The target was the CYIR protein from Plasmodium, or possibly one domain of it.

Target sequence: MSLSSGSMDFSRLYLMSSKDLDSEKFYDALDSDFSNIHSYYPICNSELESKKKSDMIPICKKYLRFLDKSEFWGSTRNEYDVSLLLNYWLYDKLNDLFGAINTIEIEIGFGALQYIWAYNEKNQTHKPYYQKLKPNINIFKEPDWEKRKQLYEYYVDFDTLFKYAIIYDNYCEKYYKN

Starting minibinder sequence: MRRISGLTYDDFEDIFNYGSPKGQYDFFLEVLFNGDEDALDLLEEFLKDYLDRKRREERARRRA

In silico complex, binder last:
């Protein structure tokens, strides 16, 4: 009774402490404006094809910055494979831009970023992990993709969620004793 | 059609009790990407139970 957990309870804990979660740290790193982001503007400005090009350019620059670090990301896979989180981030950005009802525009956006990925491949020398970082809209065509996303993020975040659950247990035990 | 079906709770227990960390991760990814809806529900249930078991073990360790 002291602590009962369901998927709702885990989701609430996740939201309350999201800044410490590894999945959210990954998304925050992608959203960062640091690390010489402006150097990616010329490629995005010349090669990106979109109705909302000016709004897509920040997404494109952040994506290209991530792609240039593909060997680094490949070498960290003993923690988790970030290629799936990258696709969740891409979808979230395009969904914010176009709206969830505009699935065709989101798919076109993924296609535009696939072209950027292919264009930038010419600048890559021996980057075997790079192939996994191609945008993959098909993930979001599965009807259960949202549940799969929640489960994957839960797996990535498990150690942090456990730590917070222990802190919560300690707080509840203290309250009952007092 | 490419979905895994027929998994049981004991399949998860066996992997998480006896599998290597890499084997556990590979099994998790296999179920996540290729499991049917029932397999995903079992995975969710198992992970919640596993977290609760770890919490109970930690509380028992804290007691005098």
């Amino acid at each position: 009774m002291s602590l009962s957990s369901g998927s709702m309870d885990f989701s609430r804990l996740y939201l309350m402490s999201s800044k410490d979660l590894d999945s959210e740290k990954f998304y925050d790193a992608l959203d960062s404006d640091f690390s010489n982001i402006h150097s990616y503007y010329p490629i995005c400005n010349s090669e990106l094809e979109s109705k909302k090009k000016s709004d897509m350019i920040p997404i494109c620059k952040k994506y290209l910055r991530f792609l240039d670090k593909s060997e680094f990301w490949g070498s960290t896979r003993n923690e988790y494979d970030v290629s799936l989180l990258l696709n969740y981030w891409l979808y979230d950005k395009l969904n914010d831009l176009f709206g969830a009802i505009n699935t065709i525009e989101i798919e076109i956006g993924f296609g535009a970023l696939q072209y950027i990925w292919a264009y930038n491949e010419k600048n890559q020398t021996h980057k075997p992990y790079y192939q996994k970082l191609k945008p993959n809209i098909n993930i979001f065509k599965e009807p259960d993709w949202e549940k799969r996303k929640q489960l994957y993020e839960y797996y990535v975040d498990f150690d942090t969620l456990f730590k917070y659950a222990i802190i919560y247990d300690n707080y509840c035990e203290k309250y009952y004793k007092n | 059609m490419r979905r895994i079906s027929g998994l049981t709770y004991d399949d998860f227990e066996d992997i998480f009790n006896y599998g290597s960390p890499k084997g556990q991760y590979d099994f998790f990814l296999e179920v996540l990407f290729n499991g049917d809806e029932d397999a995903l529900d079992l995975l969710e249930e198992f992970l919640k139970d596993y977290l609760d078991r770890k919490r109970r073990e930690e509380r028992a360790r804290r007691r005098a």

Every structure and outcome below reflects how a prediction model saw the interface, and none was measured in a lab.

## Design 1: R3Q/L51R

The first design changed two binder residues. R3, in a loop, had formed a salt bridge with the target's E142 while lying near the like charge of R148. L51, in helix 3, had rested against the target's F158 and F162.

The calculation disfavored the pair, and the starting design remained the current lead. The variant could not be placed on the target with confidence. Putting a charge against two aromatic rings may have been costly, but the loss of R3's salt bridge could also have mattered.

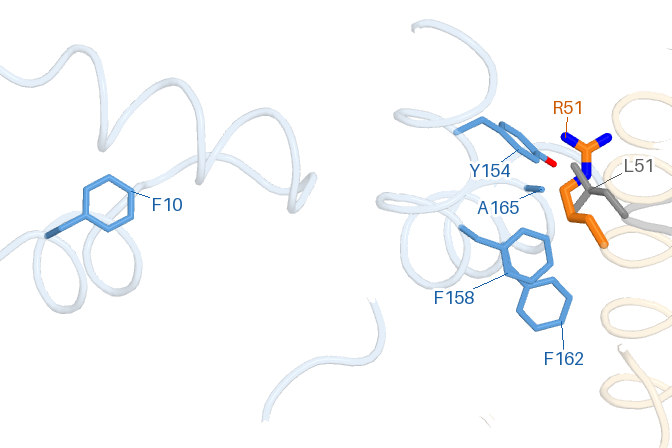
L51R near the target's F158 and F162, with the old side chain in gray, the new one in orange and target residues in blue. The close-ups each come from a single predicted structure, whose polar contacts are dashed; only those that persist from model to model count as bonds in the text.

## Design 2: N34L

N34, in binder helix 2, had only grazed the target's R148. Replacing it with leucine left the prediction about level, and the edit was not kept.

L34 found no lasting partner, which suggested that the extra hydrophobic surface had nothing to cover. Elsewhere, the binder's Y25 met the target's E79 and Y80, and its R63 paired with E173, while its L47 lost a backbone hydrogen bond to Y154.

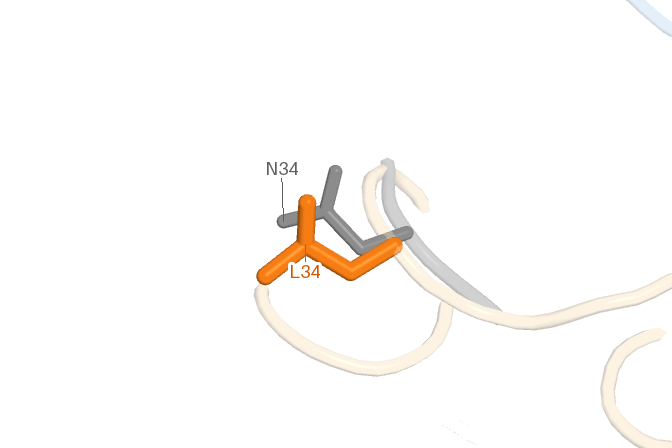
N34L, with no target residue near enough to draw.

## Design 3: F28V/L40E

F28, in binder helix 2, had leaned on the target's Y152 and Y155. L40, in helix 3, had lain against the target's R148 and L151.

Together the edits were predicted to impair binding, and both were dropped. No reliable arrangement of the complex emerged. Valine may have been too short to reach the tyrosines, and glutamate may have suited L151 poorly despite the positive R148 nearby. Either edit could have been responsible.

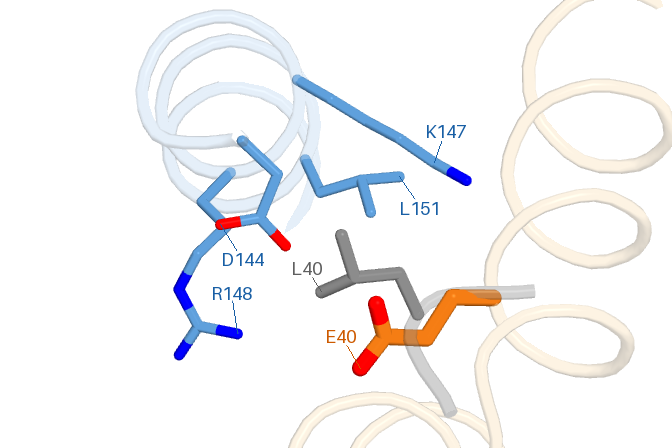
L40E among the target's D144, K147, R148 and L151.

## Design 4: L32E

The binder's L32, in helix 2, had nestled among the target's R148, L151 and Y152, with a backbone hydrogen bond to R148. With glutamate there, the modelled interface deteriorated, so the leucine stayed.

The model no longer settled on a binding position. Because this edit came alone, it pointed directly to L32 as important. The site probably needed a nonpolar side chain: burying a charge means stripping away its water, a cost that a neighboring arginine does not necessarily repay.

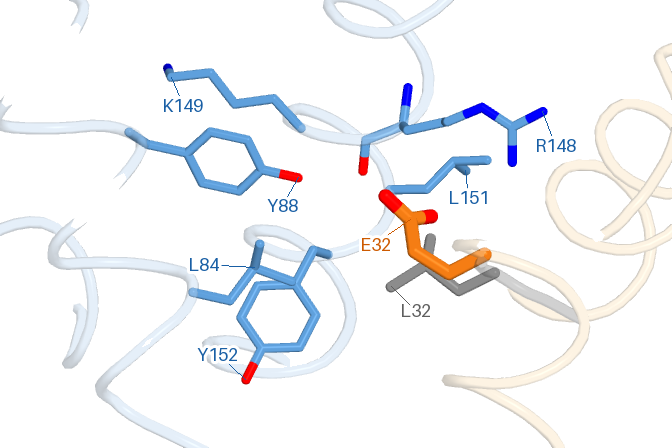
L32E beside the target's R148, L151 and Y152.

## Design 5: D52E

D52, in binder helix 3, had made only glancing contact with the target's S5. Lengthening it to glutamate brought neither a predicted gain nor a loss, and the current lead stood.

E52 held no consistent contact with the target. Nearby, the binder's R59 packed against D169 and its R63 paired with E173, while L47's backbone hydrogen bond to Y154 disappeared. Exchanging one acid for another at the margin apparently mattered little.

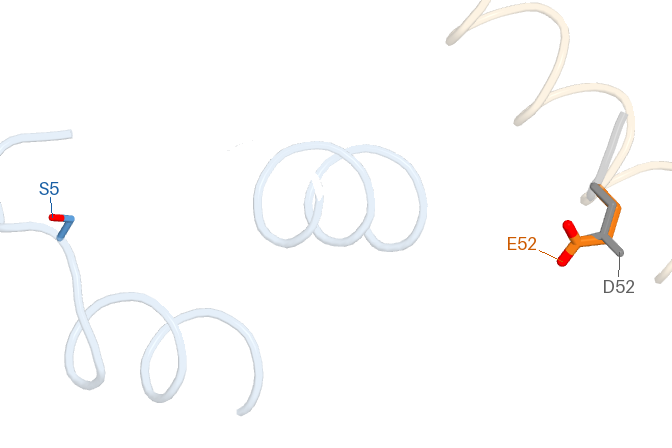
D52E and the target's S5.

## Design 6: E44V

E44, in binder helix 3, had done double duty, lying against the target's K147 and L151 and forming a salt bridge with K147. The change to valine was a predicted loss and was discarded.

The binder's placement became uncertain. Glutamate probably suited this spot because its carbon stem could cover L151 while its tip met the lysine. Valine is shorter, uncharged and less comfortable in a helix, and any of those differences could have contributed.

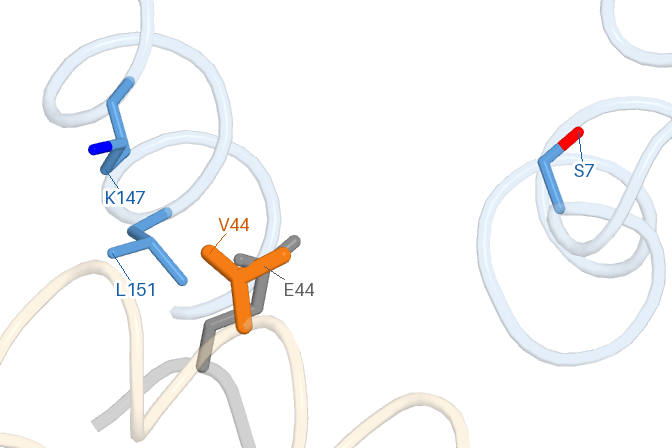
E44V near the target's K147 and L151.

## Design 7: R2W

R2, in the loop at the binder's N terminus, had no regular partner on the target. With tryptophan in its place, the modelled interface was essentially as good as before, and the edit was left behind.

W2 did not engage the target either, although the binder's Y25 picked up contacts with E79 and Y80. A large aromatic ring seemed to offer little without a surface to settle on.

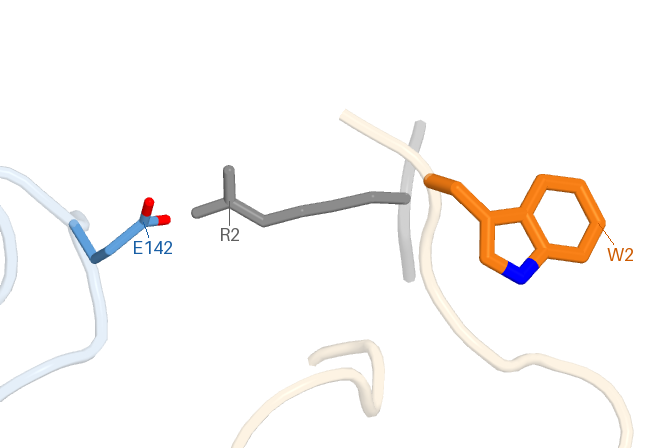
R2W and the target's E142.

## Design 8: F28Y/L32R

This design returned to binder helix 2, where F28 had contacted the target's Y152 and Y155, and L32 had contacted R148, L151 and Y152. The combination was disfavored by the calculation, leaving the current lead in place.

The model found no convincing way to dock it. Arginine at position 32 would bring a charge into a largely nonpolar patch, next to the like charge of R148. That reading fitted the result for L32E, though the hydroxyl added by F28Y may have played a part too.

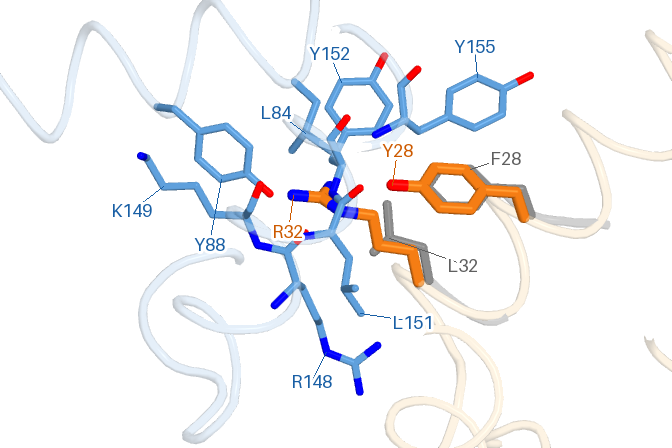
F28Y/L32R laid onto the earlier design's pose, near the target's R148, L151, Y152 and Y155.

## Design 9: R56E/R59K

Both edits fell in binder helix 3. R56 had made no persistent contact with the target, while R59 had formed a salt bridge with D169.

The modelled interface improved, and this design became the current lead. K59 packed against D169, and E56 stayed clear of the target. The salt bridge to the target's E173 passed from the binder's R62 to R63. These contacts did not clearly explain the gain. An acid in this arginine-rich stretch may have steadied the helix, but neither edit was tested alone.

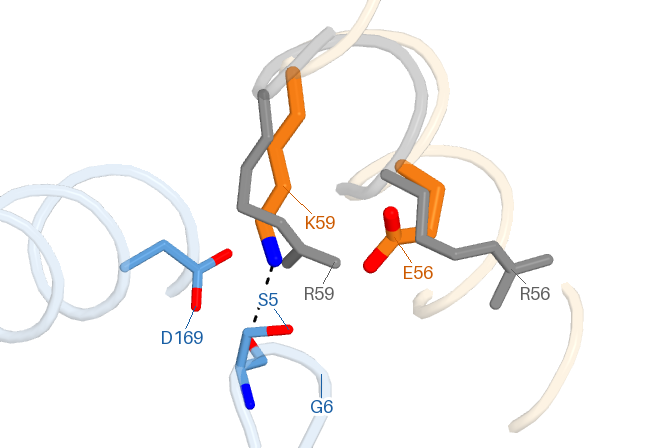
R56E/R59K with the target's S5, G6 and D169.

## Design 10: Y18N

Y18, in binder helix 1, had no sustained contact with the target. The calculation was largely indifferent to asparagine there, so the tyrosine was retained.

N18 was equally detached, and elsewhere the binder's L43 lost touch with the target's L151. Position 18 appeared to contribute little to the interface.

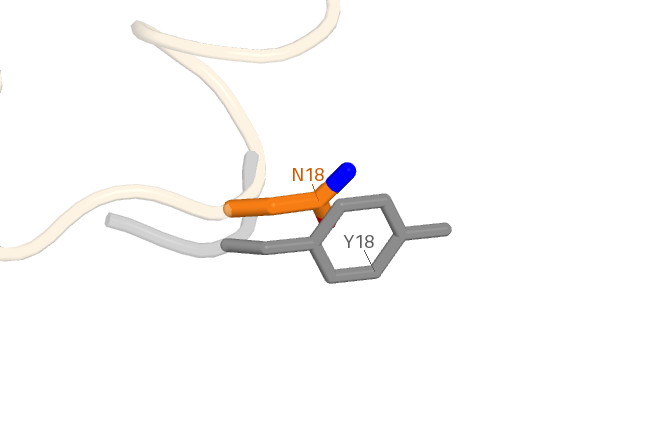
Y18N, with no target residue within drawing range.

## Design 11: K48S

K48, in binder helix 3, had just brushed the target's Y154. Shortening it to serine was predicted to impair binding, and the edit was set aside.

The model could not position this variant dependably, a result that so faint a contact did not explain. Serine favors helices less than lysine does, so it may have loosened the helix that carried much of the interface.

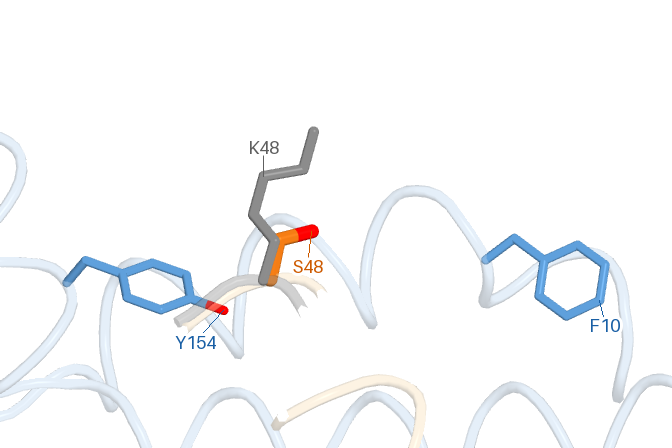
K48S near the target's F10 and Y154.

## Design 12: Y50W

The binder's Y50, in helix 3, had rested on the target's F158. Tryptophan produced a predicted gain and joined R56E/R59K in the current lead.

W50 kept the same partner. Its broader ring system probably covered F158 more fully, strengthening an existing aromatic contact in the model without needing a new one.

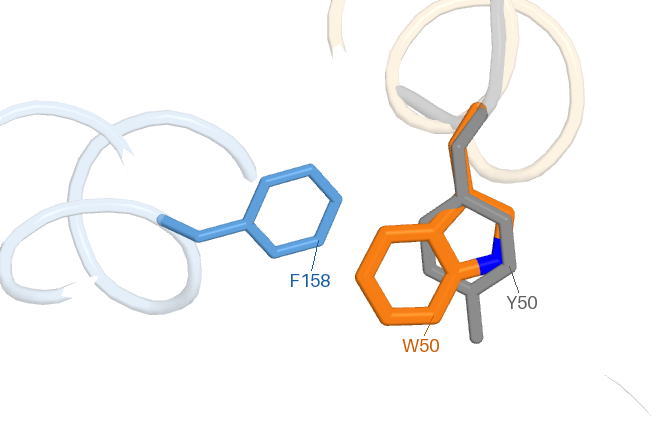
Y50W against the target's F158.

## Design 13: Q24R/F33L

Both positions lay in binder helix 2. Q24 had skimmed the target's Y155, and F33 had packed against L84. The calculation favored the pair, and both edits were carried forward.

R24 still only skimmed Y155. L33 gave up the L84 contact but made a backbone hydrogen bond to the target's R148. The binder's G35 regained its own backbone bond to R148, and Y25 came to rest on Y152. The smaller leucine may have let the end of the helix sit closer to R148, although a contribution from Q24R could not be excluded.

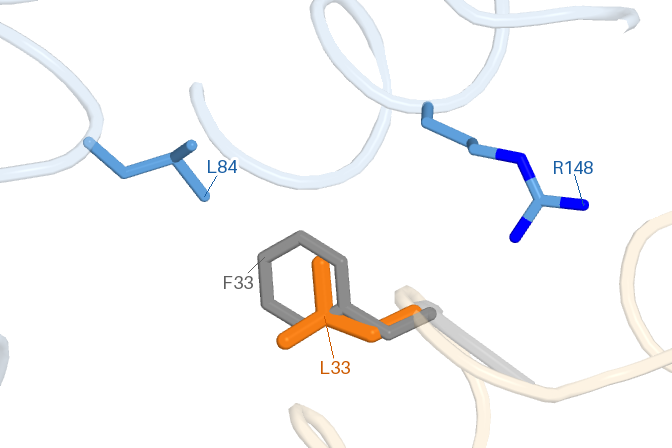
F33L with the target's L84 and R148.

## Design 14: R55W

In the current lead, R55 of binder helix 3 lay across the target's F162 and A165 and formed a salt bridge with D169. With tryptophan there, the modelled interface deteriorated sharply, and the edit went no further.

W55 touched A165, I166 and D169, but the F162 contact and the salt bridge were gone. The rigid double ring was probably too bulky to fit where the flexible arginine had lain.

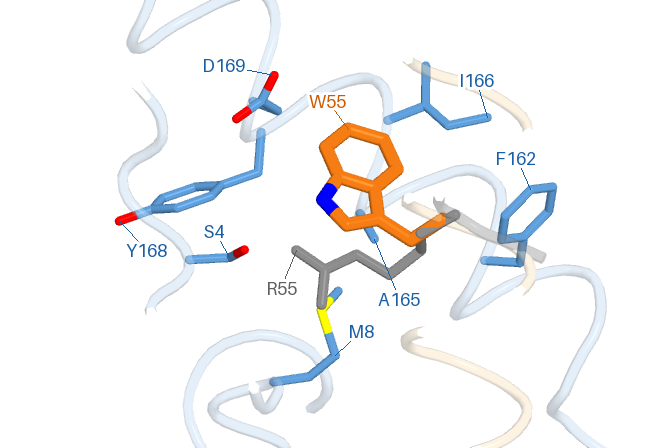
W55 replacing R55 near the target's F162, A165, I166 and D169.

## Design 15: E58D/R62A

Toward the end of binder helix 3, E58 had packed against the target's I166, and R62 had hydrogen bonded to N170. Shortening both led to a large predicted loss, and neither edit was kept.

No trustworthy model of the complex remained. Aspartate has less reach toward I166 and is a poorer helix former than glutamate, while alanine cannot make a side-chain hydrogen bond. The design could not separate these possible causes.

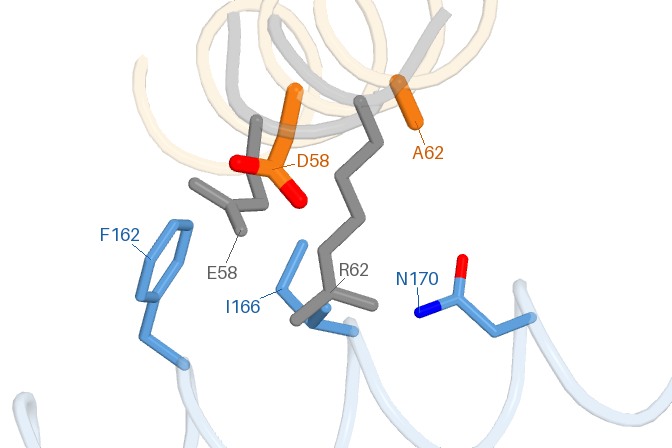
E58D/R62A with the target's F162, I166 and N170.

## Design 16: R55V

This edit again replaced the binder's R55, with its contacts to the target's F162 and A165 and its salt bridge to D169. Valine was predicted to improve binding, and the design took over as the current lead.

V55 kept F162 and A165, and the binder's L51 gained a contact with L161. Both valine and tryptophan gave up the salt bridge, so their opposite outcomes pointed to size and shape. A compact hydrophobic side chain probably let the helix sit more snugly.

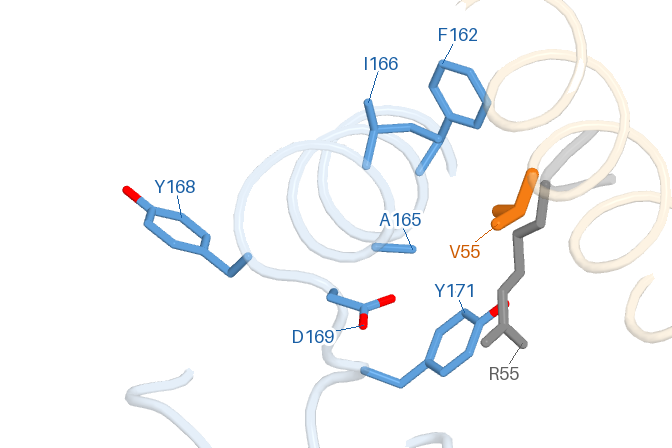
R55V near the target's F162, A165 and D169.

## What the predictions favored

The best design overall carried Q24R/F33L/Y50W/R55V/R56E/R59K. It was strongly favored over the start, and its interface was modelled with confidence.

Final sequence: MRRISGLTYDDFEDIFNYGSPKGRYDFFLEVLLNGDEDALDLLEEFLKDWLDRKVEEEKARRRA

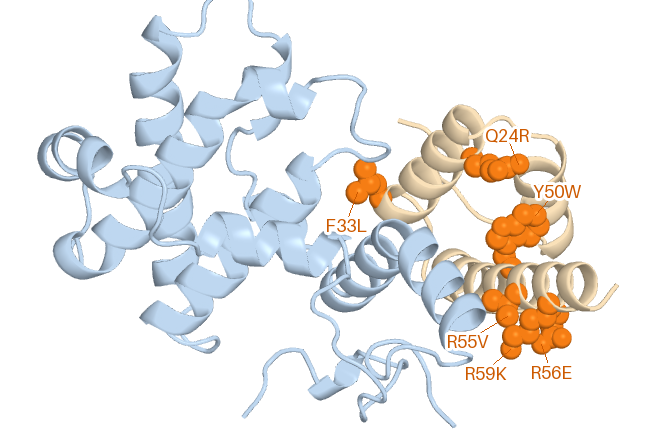
The whole final complex, with the target in pale blue, the binder in pale orange and side chains that differ from the start as orange spheres.

The predictions favored hydrophobic cover along the target's helical surface from L151 to I166. At one end, the binder's F16, Y25, F28, L32, L40 and L43 covered L151, Y152 and Y155 between them, and the backbone at positions 32, 33 and 35 hydrogen bonded to R148. Further along, L47 met Y154, while W50 and L51 met F158. The calculation preferred a large aromatic at position 50 and a small hydrophobic side chain at 55, against F162 and A165.

Long charged side chains completed the modelled interface. The binder's D41 and E44 paired with the target's K147, K59 paired with D169, and K54 and E58 lay against F162. Of these, E44 had the clearest support from a single edit.

The predictions argued against a charge at binder position 32, a bulky ring at 55, valine at 44 and serine at 48. Paired edits also suggested caution about adding charge at 40 or 51, altering F28, or shortening E58 and R62. The edits at peripheral positions 2, 18, 34 and 52 made little predicted difference, so the calculation pointed mainly to refining the fit of side chains already facing the target.